Our starting design is a 64-residue minibinder that lays its second helix along the helices of the flagellar protein FlgN. Everything we say about structure and binding comes from prediction, and none of it has been measured.

The target is: MSQRAQLLRVVEQDVHDDLAGFAHLLGCMSRLQASLMARDCDAIAAANEQISALMDTAGARARRRSRVLEVFHLGTDSRAMESLIGLYPPQRQAPLARAWHTLISSVERCRDLNERNGKLLAMHSEIFQQLAKPDCAQVYSPTF

The starting binder is: MTKEQKKFLKKIEKIDDEEERKYLKKAFKAYFKADEYLKFALAALAGEPDPKEYEKVYKKYKKD

Structure prediction before any mutation:
């Protein structure tokens, strides 16, 4: 197998590993949401640790893909990946394109869930700060 | 973690209620990590090699 063919196989495998990684991330973010609702600090810490591990592996795959794109002189945008897919054997092109588009959708789903988690935290933080703001510039709280 | 995120976490450390301080600190750390990962993932979709550049890519992908 040529060096160029080997690089193409690595990127193909990395796309599939990313699909699994973002499926795991979505699960972690759902558990994080449940942990936030329950105010379960141990479950929050566990979810955070899993998210960090997923970040490490996703980072390595992203760097590897960018290096392969450079080797093929294809740039760094979404058209670059379409061009790279065109270099695969014809029978691999459609399945890989579908996997890539599924990956994009999976990232969008994760983003939507994270936005919901952020809104939940904003509500928790806002409510708490209204009731217990301990600031030297804070207006005196009345006695009940 | 960005400078703004660290500054925000320092404000949480000033909260008197120990249980709320503990909860908010852990919850925001988890949210910031997830947010950083998603910004990194969006950078990866654009082909950017370095997750530390996530803010540039996030602005590119944020439509409207």
């Amino acid at each position: 197998m040529s060096q160029r063919a080997q690089l193409l196989r690595v990127v193909e495998q990395d796309v599939h590993d990313d699909l699994a990684g973002f499926a795991h991330l979505l699960g972690c973010m759902s558990r994080l949401q449940a942990s936030l609702m329950a105010r379960d600090c141990d479950a929050i810490a566990a979810a955070n640790e899993q998210i960090s591990a997923l970040m490490d592996t996703a980072g390595a795959r992203a760097r590897r893909r960018s290096r392969v794109l450079e080797v093929f002189h294809l740039g760094t945008d979404s058209r670059a990946m379409e061009s790279l897919i065109g270099l695969y054997p014809p029978q691999r092109q459609a399945p890989l394109a579908r996997a890539w588009h599924t990956l994009i959708s999976s990232v969008e789903r994760c983003r939507d869930l994270n936005e919901r988690n952020g809104k939940l935290l904003a509500m928790h933080s806002e409510i708490f700060q209204q009731l217990a703001k301990p600031d030297c510039a804070q207006v005196y709280s009345p006695t009940f | 973690m960005t400078k703004e995120q660290k500054k925000f976490l320092k404000k949480i450390e000033k909260i008197d209620d120990e249980e709320e301080r503990k909860y908010l600190k852990k919850a925001f750390k988890a949210y910031f990590k997830a947010d950083e990962y998603l910004k990194f993932a969006l950078a990866a979709l654009a082909g950017e090699p370095d997750p530390k550049e996530y803010e540039k890519v996030y602005k590119k992908y944020k439509k409207d």

Near one end of that helix, the binder's Y23 sits among the target's L36, R39, C41, I44 and H124. In the middle, its Y31 lies against target N114, G118 and L121, and at the far end its L45 meets target W100, I104 and V107. This design is our first template, and each variant is compared with the best design so far.

We begin with E20R and L38F. The binder's E20 forms a salt bridge with target R39 and touches F128, while its L38 rests against target M29, C110 and N114. Predicted affinity decreases, and the variant has no reliable placement on the target. Arginine may be repelled by R39, or phenylalanine may be too bulky, and we cannot separate the two.

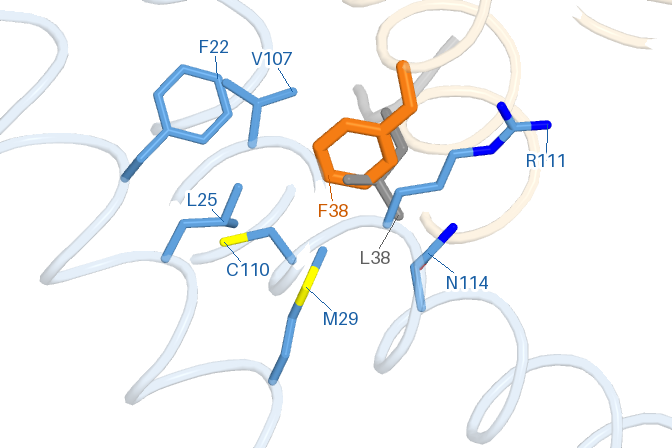
L38F near target M29, C110 and N114, with the old side chain gray, the new one orange and target residues blue. In every panel, a dashed line is a polar contact in that particular model; some don't hold up in repeat predictions, and the text doesn't count them.

Next come D17E and Y23N. The binder's D17 touches target F128, and its Y23 hydrogen-bonds to target H124 and the backbone of L36. Computed binding goes down, leaving no trustworthy pose. Asparagine cannot fill the space of a tyrosine ring, which seems the likelier cause.

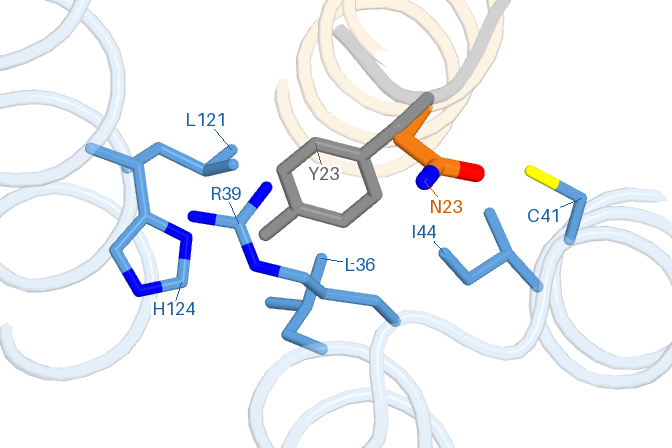
Y23N, overlaid on the template's pose, among target L36, C41, I44 and H124.

Now take Y23Q, K33I and F40T. Along with the same tyrosine, these replace the binder's K33, hydrogen-bonded to target S52, and its F40, which has no steady partner. The set is predicted to be deleterious, and the docking is uncertain. Glutamine offers hydrogen bonds, but perhaps cannot stand in for an aromatic surface.

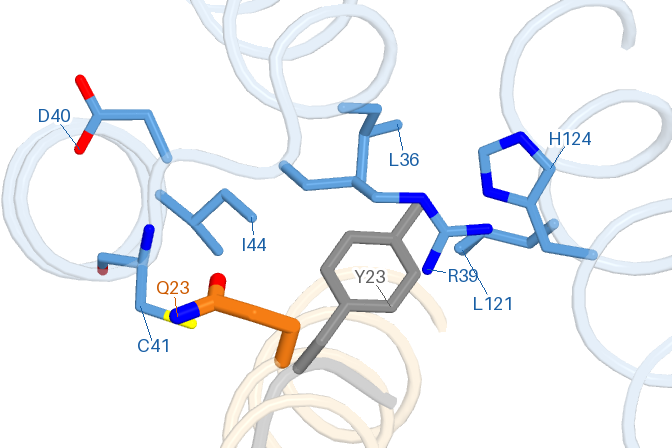
Y23Q, overlaid on the template's pose, near target R39, I44 and H124.

Another variant combines E20A, E36Q and L45P. The binder's E20 pairs with target R39, its E36 makes no steady contact, and its L45 touches target W100, I104 and V107. Predicted affinity is about unchanged. A20 keeps target F128 without the salt bridge, and P45 keeps only W100. The pose shifts, bringing binder F8 against target L121, A122 and S125, which may offset the losses.

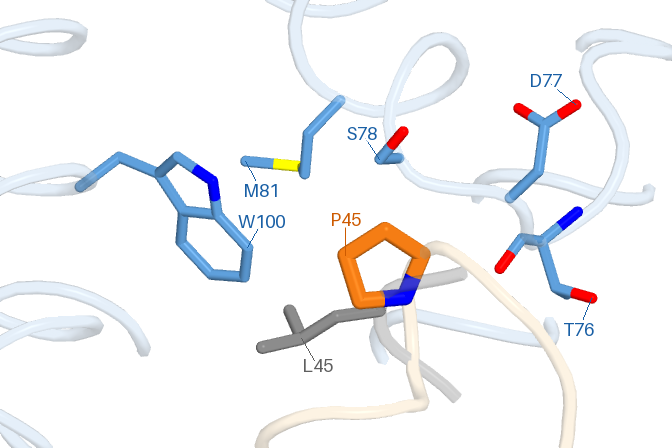
L45P beside target W100, T76 and D77, with the old binder overlaid on the new pose.

Consider Y23R, A27I and F28Y. Besides Y23 in its niche, these affect the binder's A27 and F28, which both touch target L121, with F28 also reaching S125. Together they are expected to reduce affinity, and no dependable complex emerges. Arginine would put like charge near target R39, and isoleucine could crowd L121.

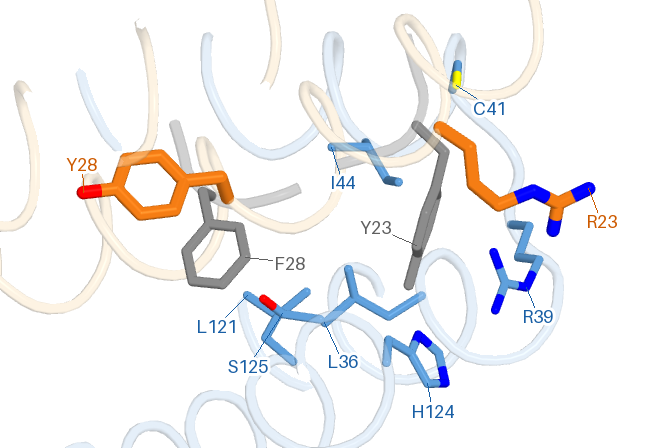
Y23R and F28Y, overlaid on the template's pose, near target R39, L121, H124 and S125.

We turn to I15W, A30N and K33A. The binder's I15 touches target F128, its A30 lies against target L32 and N48, and its K33 bonds to target S52. Computed binding goes down, with the binder's position unresolved. Either enlarged side chain might fit poorly, though the lost lysine could also matter.

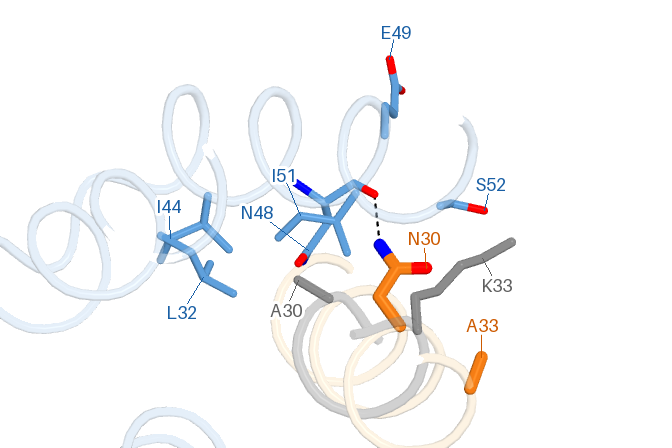
A30N and K33A near target L32, N48 and S52.

Then we have Y37R and F40S. The binder's Y37 lies over target F22, M55 and A58, whereas its F40 has no lasting contact. The pair is predicted to be neutral. In a shifted pose, R37 still touches target M55, hydrogen-bonds to its backbone and forms a salt bridge with D56. These polar contacts plausibly make up for the ring.

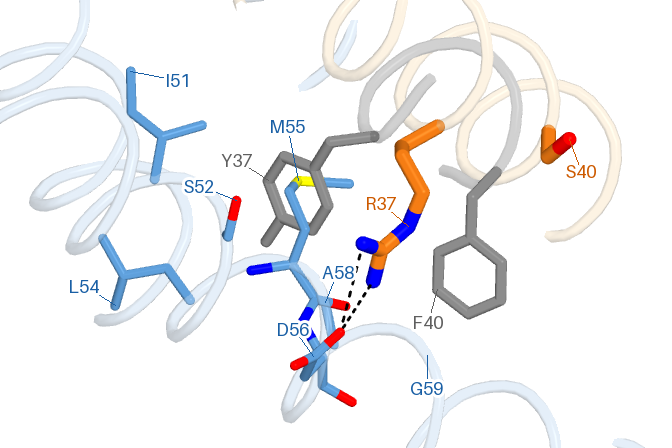
Y37R and F40S near target M55, D56 and A58.

Y37K, L38Y and A44N come as a group. They replace that same ring, the binder leucine facing target M29, C110 and N114, and a binder alanine that grazes target A62 and R65. Predicted affinity decreases, and no pose can be trusted. Both variants with an aromatic at binder position 38 have lost ground, suggesting limited room, although neither isolates it.

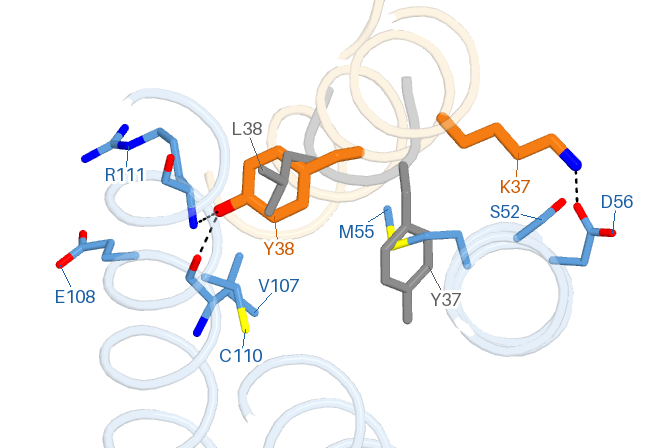
L38Y and Y37K near target M55, D56, C110 and R111.

What about I15S, K22R and K33Y? The original binder residues contact target F128, C41 and S52, respectively. The combination is expected to reduce affinity, and its docking is unreliable. Serine gives up nonpolar surface and tyrosine adds bulk, but we have no contacts to identify the cause.

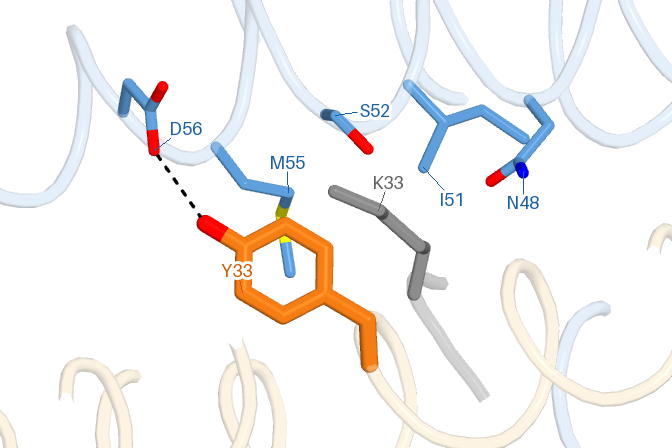
K33Y near target N48, S52 and M55.

Now we make I15D, L24I and A30L, where the binder touches target F128, S125, and the pair L32 and N48, in that order. Computed binding goes down, without a credible pose. Aspartate is a poor partner for a phenyl ring, and leucine, like asparagine earlier, may be too large for binder position 30.

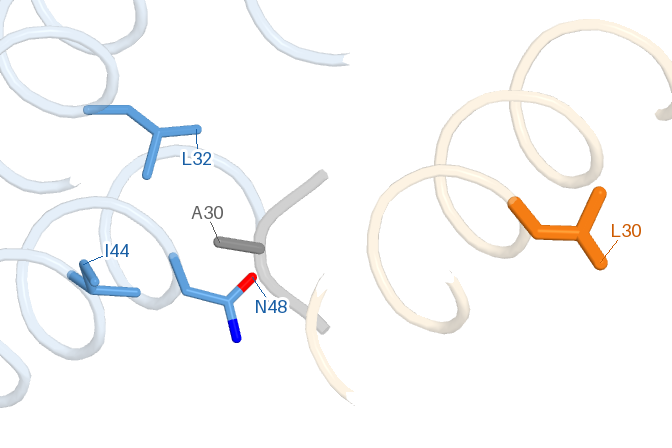
A30L, overlaid on the template's pose, near target L32, I44 and N48.

Next are D16S, D35E and A41D. The binder's D16 has no steady partner, its D35 brushes target N114, and its A41 sits against target F22. These replacements are predicted to be deleterious, and the binder finds no convincing position. The likeliest reason is the cost of burying a carboxylate beside F22.

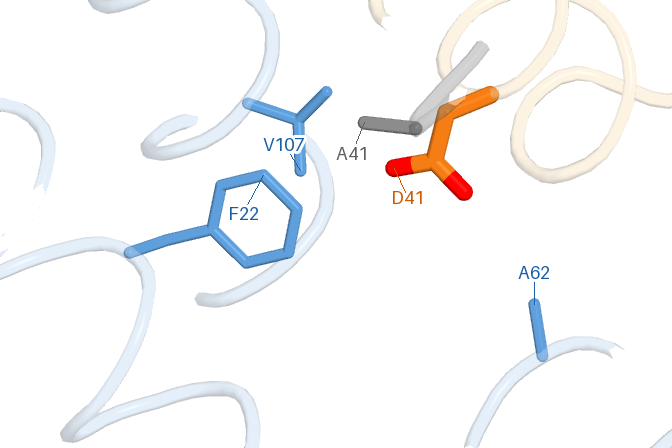
A41D near target F22, A62 and V107.

Take E20V, Y31N and L45M. The binder's E20 pairs with target R39, its Y31 covers target N114, G118 and L121, and its L45 touches target W100, I104 and V107. Predicted affinity increases greatly, and this variant becomes the template.

V20 keeps target F128, while N31 hydrogen-bonds to both the side chain and the backbone of target N114. M45 retains leucine's partners and adds target L103. The pose shifts too: binder I15 moves from target F128 to Q129, and binder Y23 loses its contact with R39 and its bond to L36. Matched amides and a flexible side chain reaching further into a nonpolar patch could both help, but the three replacements share the credit.

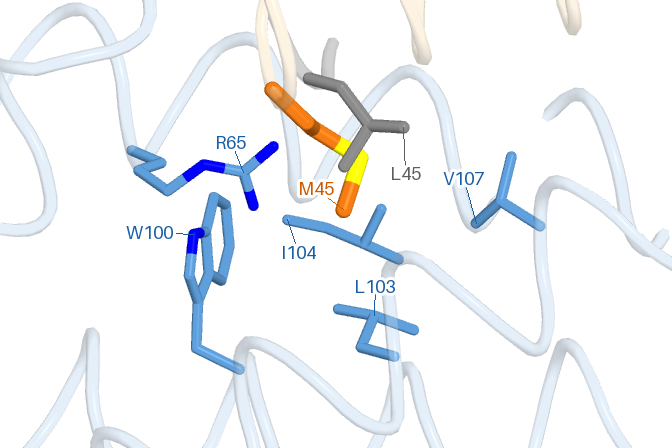
L45M among target W100, L103, I104 and V107.

On this template we try L24F and Y37F. The binder's L24 touches only target S125, and its Y37 lies on target M55, A58 and G59, hydrogen-bonding to the A58 backbone. Computed binding goes up, so both replacements are carried forward. F24 spreads across target L121, H124, S125 and F128, while F37 trades the hydrogen bond for contact with target F22. Broader nonpolar coverage at either site, or both, probably explains the gain.

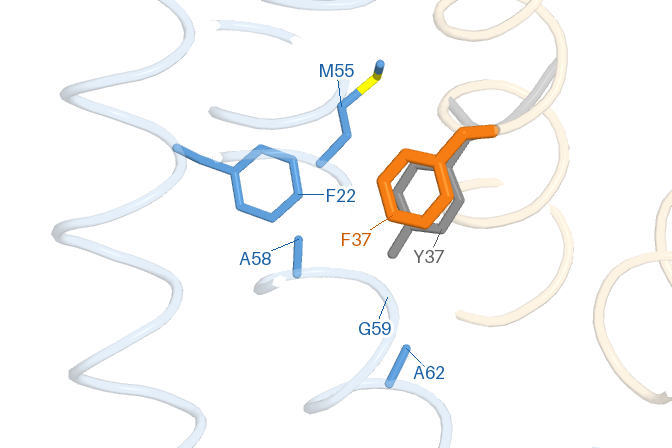
Y37F near target F22, M55, A58 and G59.

We follow with D35E and L42V. The binder's D35 is close to the like-charged target E115, and its L42 touches target V107, E108 and R111. Predicted affinity hardly moves, and the template stays. V42 keeps all three partners, and E35 just skims target N114. Any relief from repulsion may be offset elsewhere, since binder E48 now nears target D77 and binder F37 loses target F22.

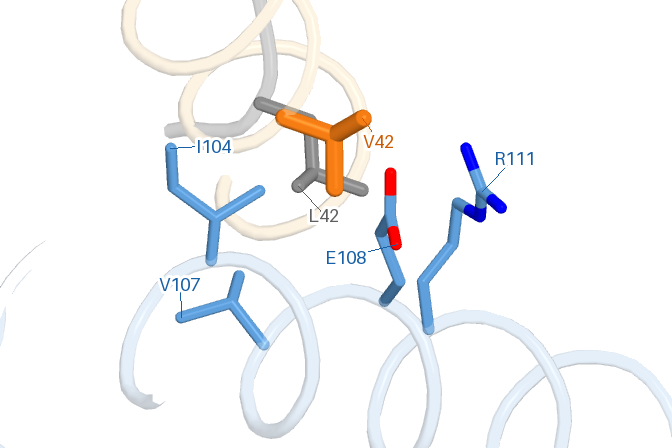
L42V near target V107, E108 and R111.

Now consider A34Q and F37V. Both original binder residues touch target M55, and F37 also covers F22, A58 and G59. The pair is expected to reduce affinity. Q34 gains a hydrogen bond to target N48 and contact with I51, but V37 reaches only M55, and the shifted pose breaks the bond from binder Y23 to target H124. Valine probably covers too little and, unlike arginine, offers no polar compensation.

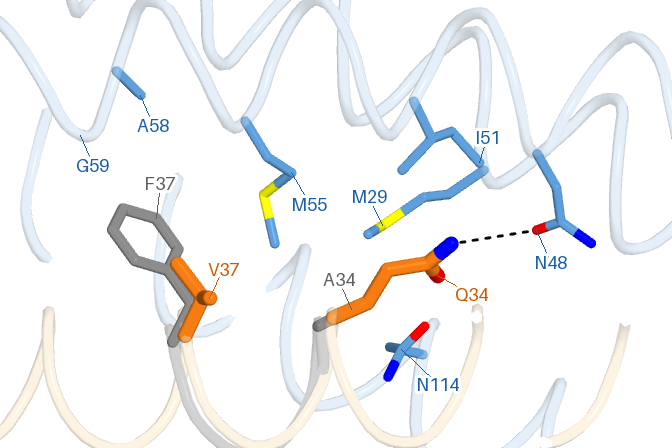
A34Q and F37V near target N48, I51, M55 and A58.

We come to N31L and G47Q. The binder's N31 is hydrogen-bonded to target N114, and its G47 makes glancing contact with target S78. Computed binding goes down. L31 touches target N117 and L121 but keeps only its own backbone's bond to N114, and Q47 meets target I104. As the pose shifts, binder F8 leaves target L121 and S125, and binder K11 loses its salt bridge to target E126. The missing amide is a plausible cause, though replacing a flexible loop glycine may contribute.

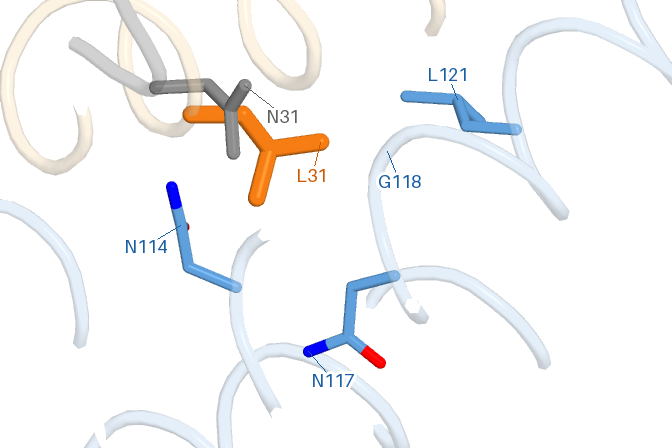
N31L near target N114, N117, G118 and L121.

The best design overall therefore carries E20V, L24F, Y31N, Y37F and L45M. Its interface is confidently modelled, and its predicted affinity is far above the start's.

Its sequence is: MTKEQKKFLKKIEKIDDEEVRKYFKKAFKANFKADEFLKFALAAMAGEPDPKEYEKVYKKYKKD

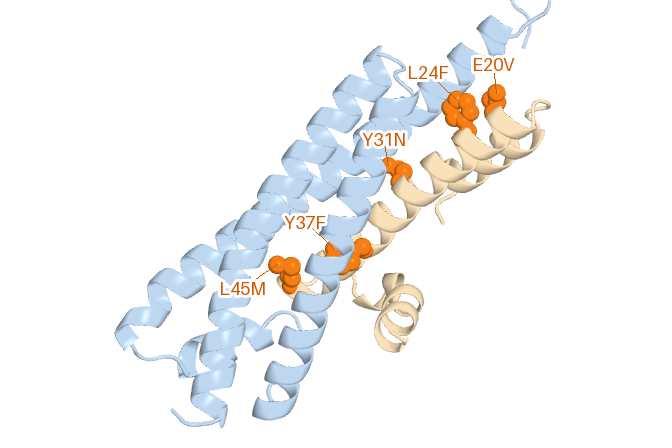
The final complex, with the target pale blue, the binder pale orange and the side chains that differ from the start as orange spheres.

So what does this target want? The predictions favor a helix with nonpolar anchors and a polar center. At one end, binder V20 and F24 cover target F128, Y23 bonds to target H124, and F8 and K11 add support from the first helix. In the center, a small amide at binder position 31 pairs with target N114. Further along, a phenyl ring at binder position 37 spans target F22 and M55, aliphatic side chains suit positions 38 and 42, and methionine at 45 reaches the patch around target W100 and L103. The starting salt bridge to target R39 appears dispensable.

The predictions argue against replacing binder Y23 or N31, enlarging A27 or A30, shrinking F37 to valine, putting an aromatic at 38, or placing an acid at 41. Because every replacement came with others, each of these preferences remains an inference.